The surface covered by the starting nanobody ran along an exposed strand of the target, a TusA family sulfurtransferase from Synechococcaceae, and took in the preceding loop and one face of a neighbouring helix. All structures and all changes in binding described here came from computation, and none was checked by experiment.

Target sequence: MNAAVPAASGGGDQTPEEAPEQIAIAACLDLVGTPCPLNFIRTRLALERIPDGAWLQVDLDPGEPLTMVSQGIAADGHGLRQAARNDGSVRLWIRRHGA

Starting nanobody: DVQLVESGGGLVQAGGSLRVSCAASGRISLVNSFGWFRQAPGKEREFVAAILVSIGSTYYADSVKGRFTISRDSAKNTVYLQMNSLKPEDTAVYYCAANRNNGFLVLDEAKDYAYWGQGTQVTVSS

Predicted starting complex, target first:
């Protein structure tokens, strides 16, 4: 659900859309412009740098990059949430070995 | 090739508020994140807060959650740290940091930040 409420329109401690779900991001990874399969390889390597149960935020291109990374992450047993961004990229939140 | 300049530090009473600023210049189009770190005398530099450039997501050390707010003005290329309910233990030099490398950042790891400012002193009197 893309609720386009800006981060903390003065009323609360809300951060942009990813924080309200109590997702504590341990690391972030920008893969916009990164081709397959390098985007998936880098995502897997990044997940090794964070503890089990922690969240990795990944930005990537839609289409084949999104499909490859999403399928590979699910096959590895990680949890996944996603949102579309205004610039056409997709943001993923990946929980290492979790739902 | 990225320059960071902090300002706005000073002396403030416990319970008070202060905002520090970090002006970024140079080749900043490749910067993907900004962070604030602090260092008290005789202690190691510690993470305070971070903000991601793309969507504005923010992250905080446990010791400052609920009291400090990091924000960014993209038009001015300036990052802010609003510090409320200040305590004497918040006394430190506050450093702005930024990263542009391969787009990967462990948020509280100082070694992942490539660029650093010179710092601004914040002193909280009891």
């Amino acid at each position: 659900m893309n609720a386009a409420v800006p981060a903390a329109s003065g009323g609360g401690d809300q951060t942009p859309e990813e924080a309200p779900e109590q997702i504590a991001i341990a690391a972030c990874l920008d893969l916009v412009g990164t081709p397959c399969p390098l985007n998936f390889i880098r995502t897997r390597l990044a997940l090794e740098r964070i503890p089990d149960g922690a969240w990795l935020q990944v930005d990537l291109d839609p289409g084949e990059p999104l499909t490859m990374v999403s399928q590979g992450i699910a096959a590895d047993g990680h949890g996944l949430r996603q949102a579309a961004r205004n610039d056409g990229s997709v943001r993923l939140w990946i929980r290492r070995h979790g739902a | 090739d990225v320059q960071l300049v902090e300002s706005g530090g000073g002396l403030v009473q416990a319970g008070g508020s202060l905002r520090v600023s970090c002006a970024a210049s140079g080749r900043i189009s490749l910067v993907n994140s900004f962070g604030w770190f602090r260092q008290a005398p005789g202690k190691e530099r510690e993470f305070v807060a971070a903000i991601l450039v793309s969507i504005g997501s923010t992250y905080y050390a446990d010791s400052v959650k609920g009291r400090f707010t990091i924000s960014r003005d993209s038009a001015k290329n300036t990052v802010y740290l609003q510090m409320n309910s200040l305590k004497p233990e918040d006394t430190a030099v506050y450093y702005c940091a930024a990263n542009r490398n391969n787009g990967f950042l462990v948020l509280d790891e100082a070694k992942d930040y490539a660029y650093w400012g010179q710092g601004t002193q914040v002193t909280v009197s009891s």

Residues are numbered sequentially along each chain, not by an antibody scheme. In CDR3, G103, L105 and L107 made backbone hydrogen bonds with target D30, C28 and A26, respectively, while F104 lay between strand and helix. From CDR2, L52 met target C28 and Y59 met I25. Each step mutated the incumbent, the best design so far. Throughout, mutated positions are the binder's and their contact partners are the target's.

The first step changed F to K at position 104 and L to N at position 107. F104 had rested against A27, L29, A46 and R49, and L107 against I25 and A26. The variant ranked lower. It could not be docked reliably, perhaps because polar side chains had replaced hydrophobic ones on a largely nonpolar patch.

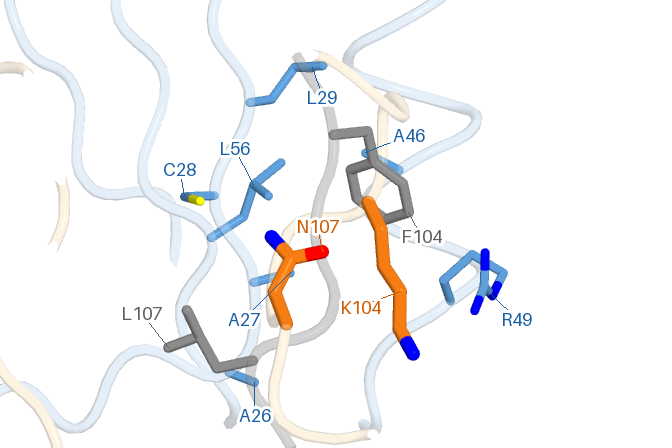
F to K at 104 and L to N at 107, overlaid on the incumbent's pose near target A26, L29, A46 and R49, with old side chains gray, new ones orange and target residues blue. Here and below, any dashes link polar atoms that lie close in one sampled model; the text goes by what most predictions agree on, which may be fewer bonds.

Next came T to V at position 58, a CDR2 residue without a persistent partner. This was predicted to be deleterious. The binding mode became uncertain, which the contacts did not explain.

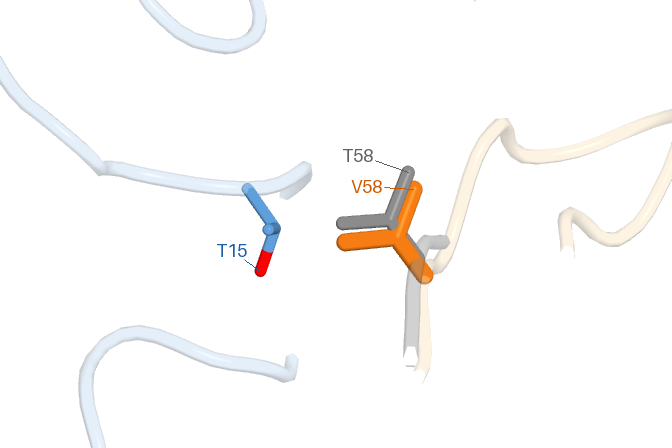
T to V at 58, overlaid on the incumbent's pose near target T15.

The third step combined G to R at position 103 with L to V at position 105, whose backbones bonded to D30 and C28. The result was a far better predicted binder and became the incumbent. Both bonds survived a shift in pose, and R103 added hydrogen bonds to the backbone of D30 and V32. Binder S57 gained one to the backbone of I23, although binder L107 left I25 and binder K111 approached the like-charged R49. Arginine's long reach may have helped secure the strand's end, but the mutations were not tested separately.

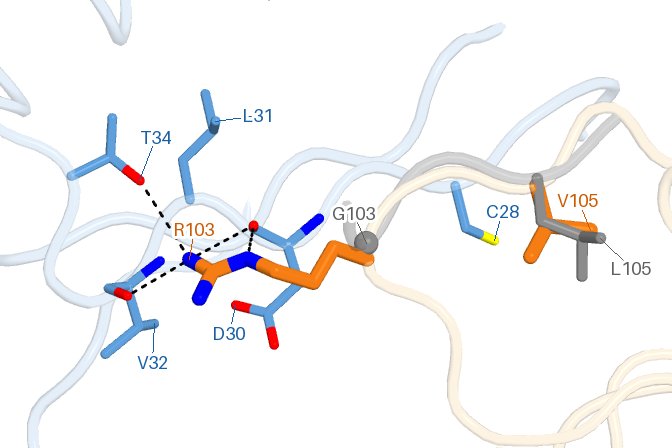
G to R at 103 and L to V at 105, beside target C28, D30 and V32.

In CDR2, S to Y at position 54, I to M at position 55 and T to Q at position 58 were made together. S54 had grazed R91; I55 had brushed A19, I25, Q57 and R91; and T58 had skimmed I23 and A24. The variant ranked far lower. No dependable pose emerged, possibly because the longer side chains crowded the loop.

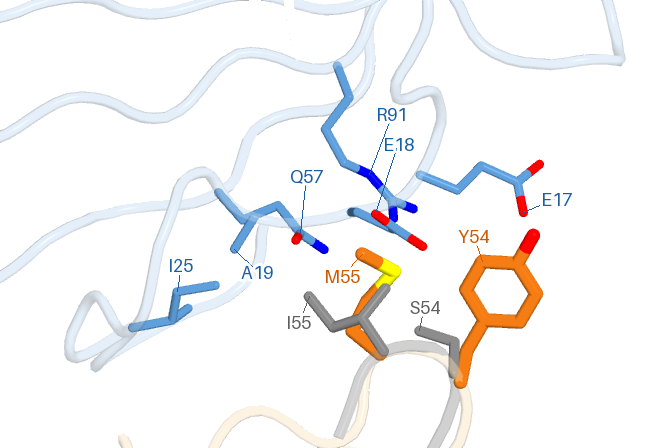
I to M at 55 and S to Y at 54, overlaid on the incumbent's pose near target I25, Q57 and R91.

The fifth step made L to M at position 52, Y to F at position 59 and F to N at position 104. L52 had lain against I25 and C28, Y59 against A24, I25 and A26, and F104 against L29, A46 and R49. A far poorer predicted binder resulted. Its placement was unresolved; losing the ring at 104 was one plausible cause among several.

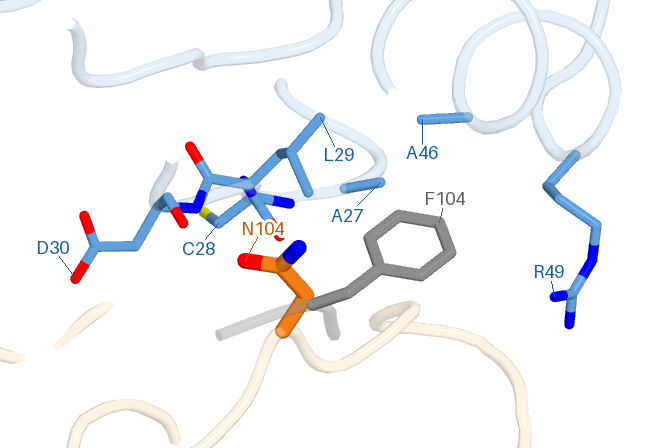
F to N at 104, overlaid on the incumbent's pose near target L29, A46 and R49.

Y to F at position 59 was then paired with S to K at position 54, altering the residues beside A24–A26 and R91, respectively. The pair was predicted to be strongly deleterious. With no trustworthy pose, repulsion between lysine and R91 could not be distinguished from an effect of removing the tyrosine hydroxyl.

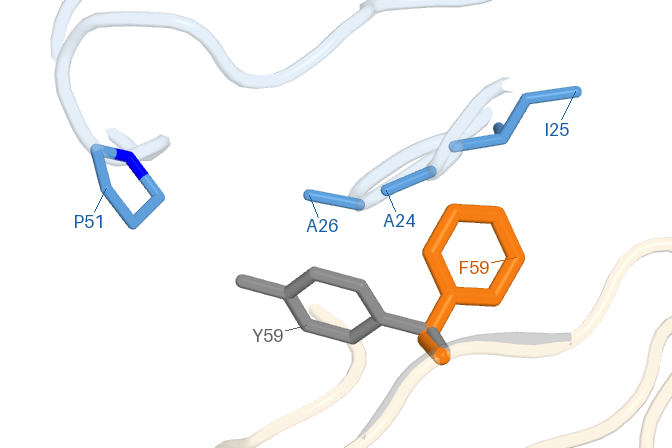
Y to F at 59, overlaid on the incumbent's pose near target A24, I25 and A26.

The seventh step was L to I at position 107, where leucine both touched A26 and bonded to its backbone. The variant ranked far lower and lacked a well-defined pose. Since these residues are isomers, shape probably mattered here beyond hydrophobicity.

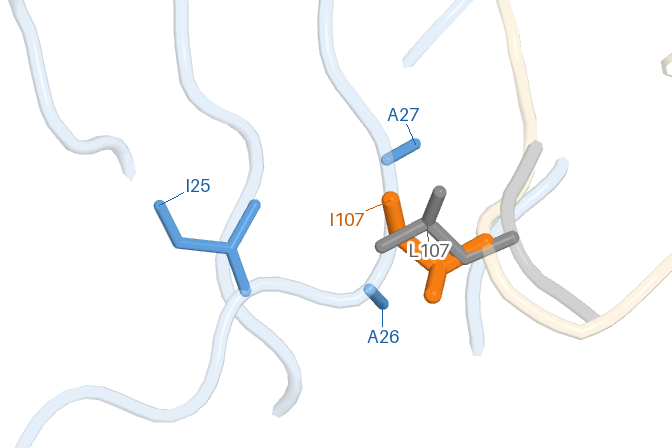
L to I at 107, beside target I25, A26 and A27.

E to W at position 109 replaced a CDR3 residue in marginal contact with R49. This gave a far poorer predicted binder. The complex was no longer modelled with confidence; lost charge attraction or added bulk could have been responsible.

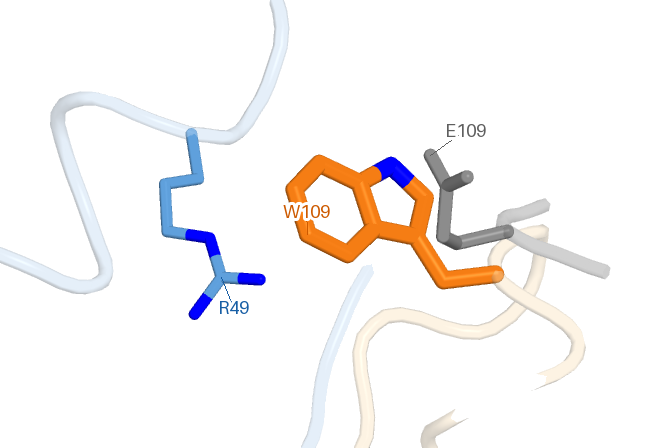
E to W at 109, beside target R49.

The ninth step joined I to E at position 55, lightly touching A19, I25, Q57 and R91, with Y to V at position 59, which covered A24–A26. It was predicted to be strongly deleterious. E55 formed a salt bridge with R91, and binder F104 and L107 regained A27 and I25, but V59 only grazed I25 and binder S57 lost its bond to I23. The gains apparently could not offset a loosened hold on the target loop.

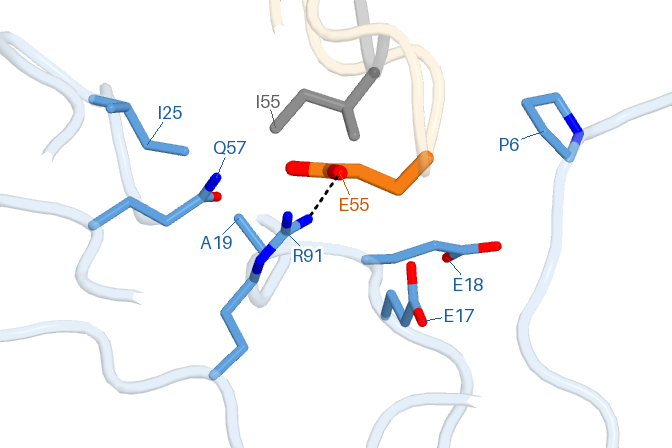
I to E at 55, near target I25, Q57 and R91.

S to Y at position 54, at the fringe of R91, was next combined with L to M at position 107, against A26. The variant ranked far lower. It had no reliable pose, consistent with a preference for leucine at 107, although the tyrosine may have contributed.

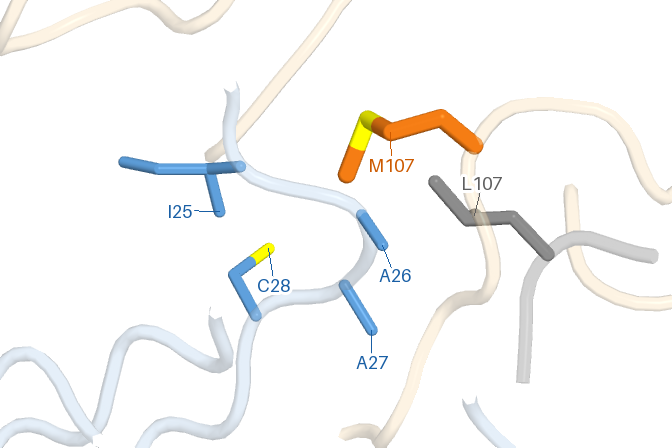
L to M at 107, beside target I25 to C28.

The eleventh step made F to L at position 104, V to P at position 105 and E to N at position 109. F104 had contacted L29, A46 and R49, V105 had bonded to C28, and E109 had brushed R49. The product was a far poorer predicted binder. Its pose was indeterminate. Proline has no backbone amide hydrogen and may have disrupted strand pairing, though its effect was not isolated.

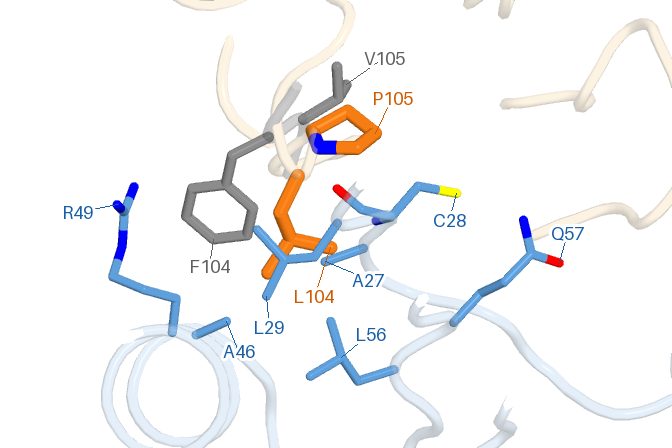
F to L at 104 and V to P at 105, overlaid on the incumbent's pose near target C28, L29 and A46.

D to S at position 108 altered a CDR3 residue with no lasting target contact. The mutation was predicted to be beneficial and was carried forward. S108 made only glancing contact with A26, too little to explain the gain.

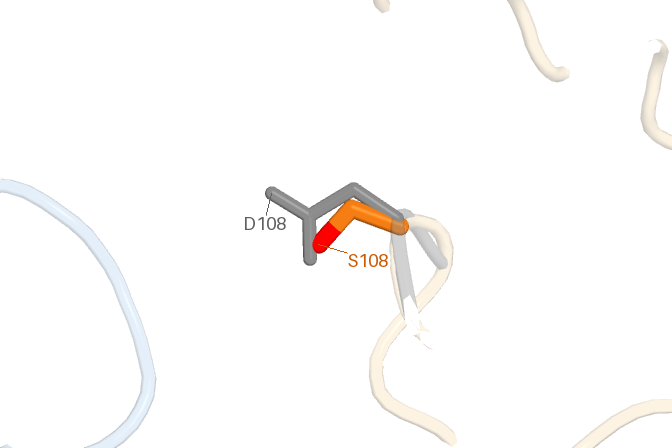
D to S at 108, with no target residue near enough to be drawn.

The thirteenth step introduced S to E at position 54, which grazed R91, and N to R at both positions 101 and 102, neither of which then had a steady partner. The variant ranked higher and became the incumbent. E54 formed salt bridges with R85 and R91, and R101 with D30, despite lying near R85. R102 merely brushed D30, while binder R103 lost its packing against D30 and its bond to V32. Charge complementarity probably helped, but no single mutation could be credited.

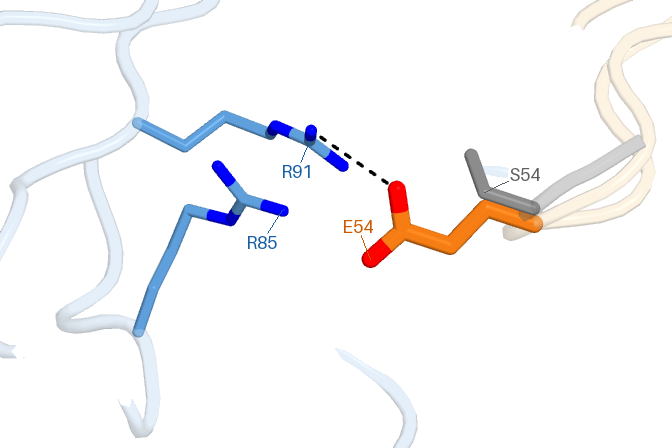
S to E at 54, beside target R85 and R91.

Then came E to L at position 54, S to Y at position 57 and V to L at position 106. E54 had bridged R85 and R91, S57 had touched E21 and bonded to the backbone of I23 and I25, and V106 had leaned on R49. The combination was predicted to be strongly deleterious. In a shifted pose, L106 still met R49, but L54 had no partner. Y57 touched I23 and I25 yet bonded instead to the backbone of A19. Losing the salt bridges and serine's hydrogen bonds was the likely cost.

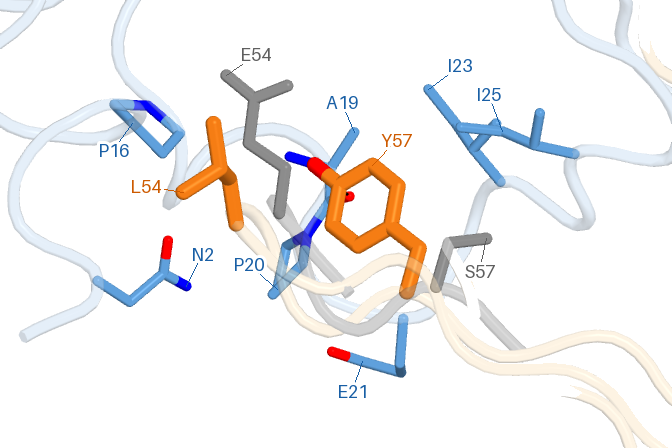
S to Y at 57 and E to L at 54, near target A19, I23 and I25.

The fifteenth step made I to R at position 55, R to N at position 103 and E to Q at position 109. I55 had rested on P20, R103 had bonded to the D30 backbone near R42, and E109 had skimmed R49. This was a far poorer predicted binder. R55 kept P20 and added a salt bridge with E18, N103 kept the backbone bond, and Q109 lost contact. These modest changes did not clearly account for the drop.

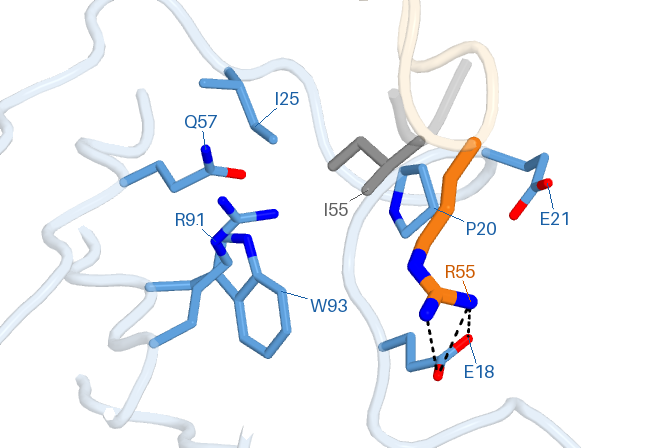
I to R at 55, near target E18, P20 and R91.

The sixteenth step combined G to Y at position 56, S to T at position 57 and F to E at position 104. G56 had grazed E21, S57 had bonded to I23 and I25, and F104 had covered L29, A46 and R49. The variant ranked far lower. The pose moved, Y56 brushed A4, and T57 bonded to I23 but no longer to I25. E104 kept L29 and formed a salt bridge with R49 but lost A46, suggesting that charge pairing was a poor substitute for the ring, though the CDR2 mutations may have shared responsibility.

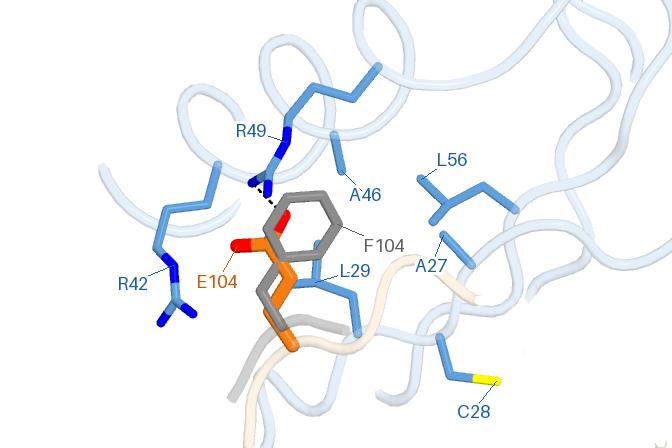
F to E at 104, near target L29, A46 and R49.

The best design overall came from the thirteenth step and carried E54, R101, R102, R103, V105 and S108. It was a far better predicted binder than the start, with a confidently modelled interface.

Final nanobody: DVQLVESGGGLVQAGGSLRVSCAASGRISLVNSFGWFRQAPGKEREFVAAILVEIGSTYYADSVKGRFTISRDSAKNTVYLQMNSLKPEDTAVYYCAANRRRRFVVLSEAKDYAYWGQGTQVTVSS

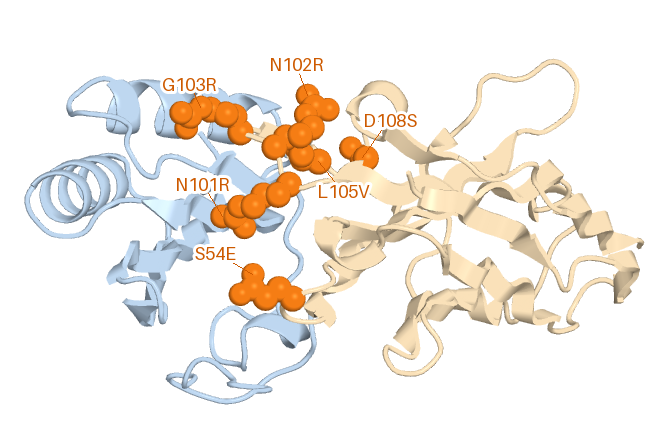
The final complex, with the target pale blue, the binder pale orange and side chains differing from the start as orange spheres.

The predictions favored a CDR3 whose backbone paired with target D30, C28 and A26 through binder R103, V105 and L107, with F104 covering target L29, A46 and R49 and V106 beside R49. In CDR2, they favored hydrophobic L52 and aromatic Y59 around target I25, and a small S57 bonding to the target loop's backbone. Complementary charges suited the margins, with binder E54 facing target R85 and R91 and binder R101 facing target D30. Isoleucine at 107, tryptophan at 109 and valine at 58 were each disfavored alone. On the weaker evidence of combined mutations, the predictions also argued against proline in the paired strand, bulky residues at 54 or 57, and giving up the rings at 59 or 104, even when a salt bridge was gained.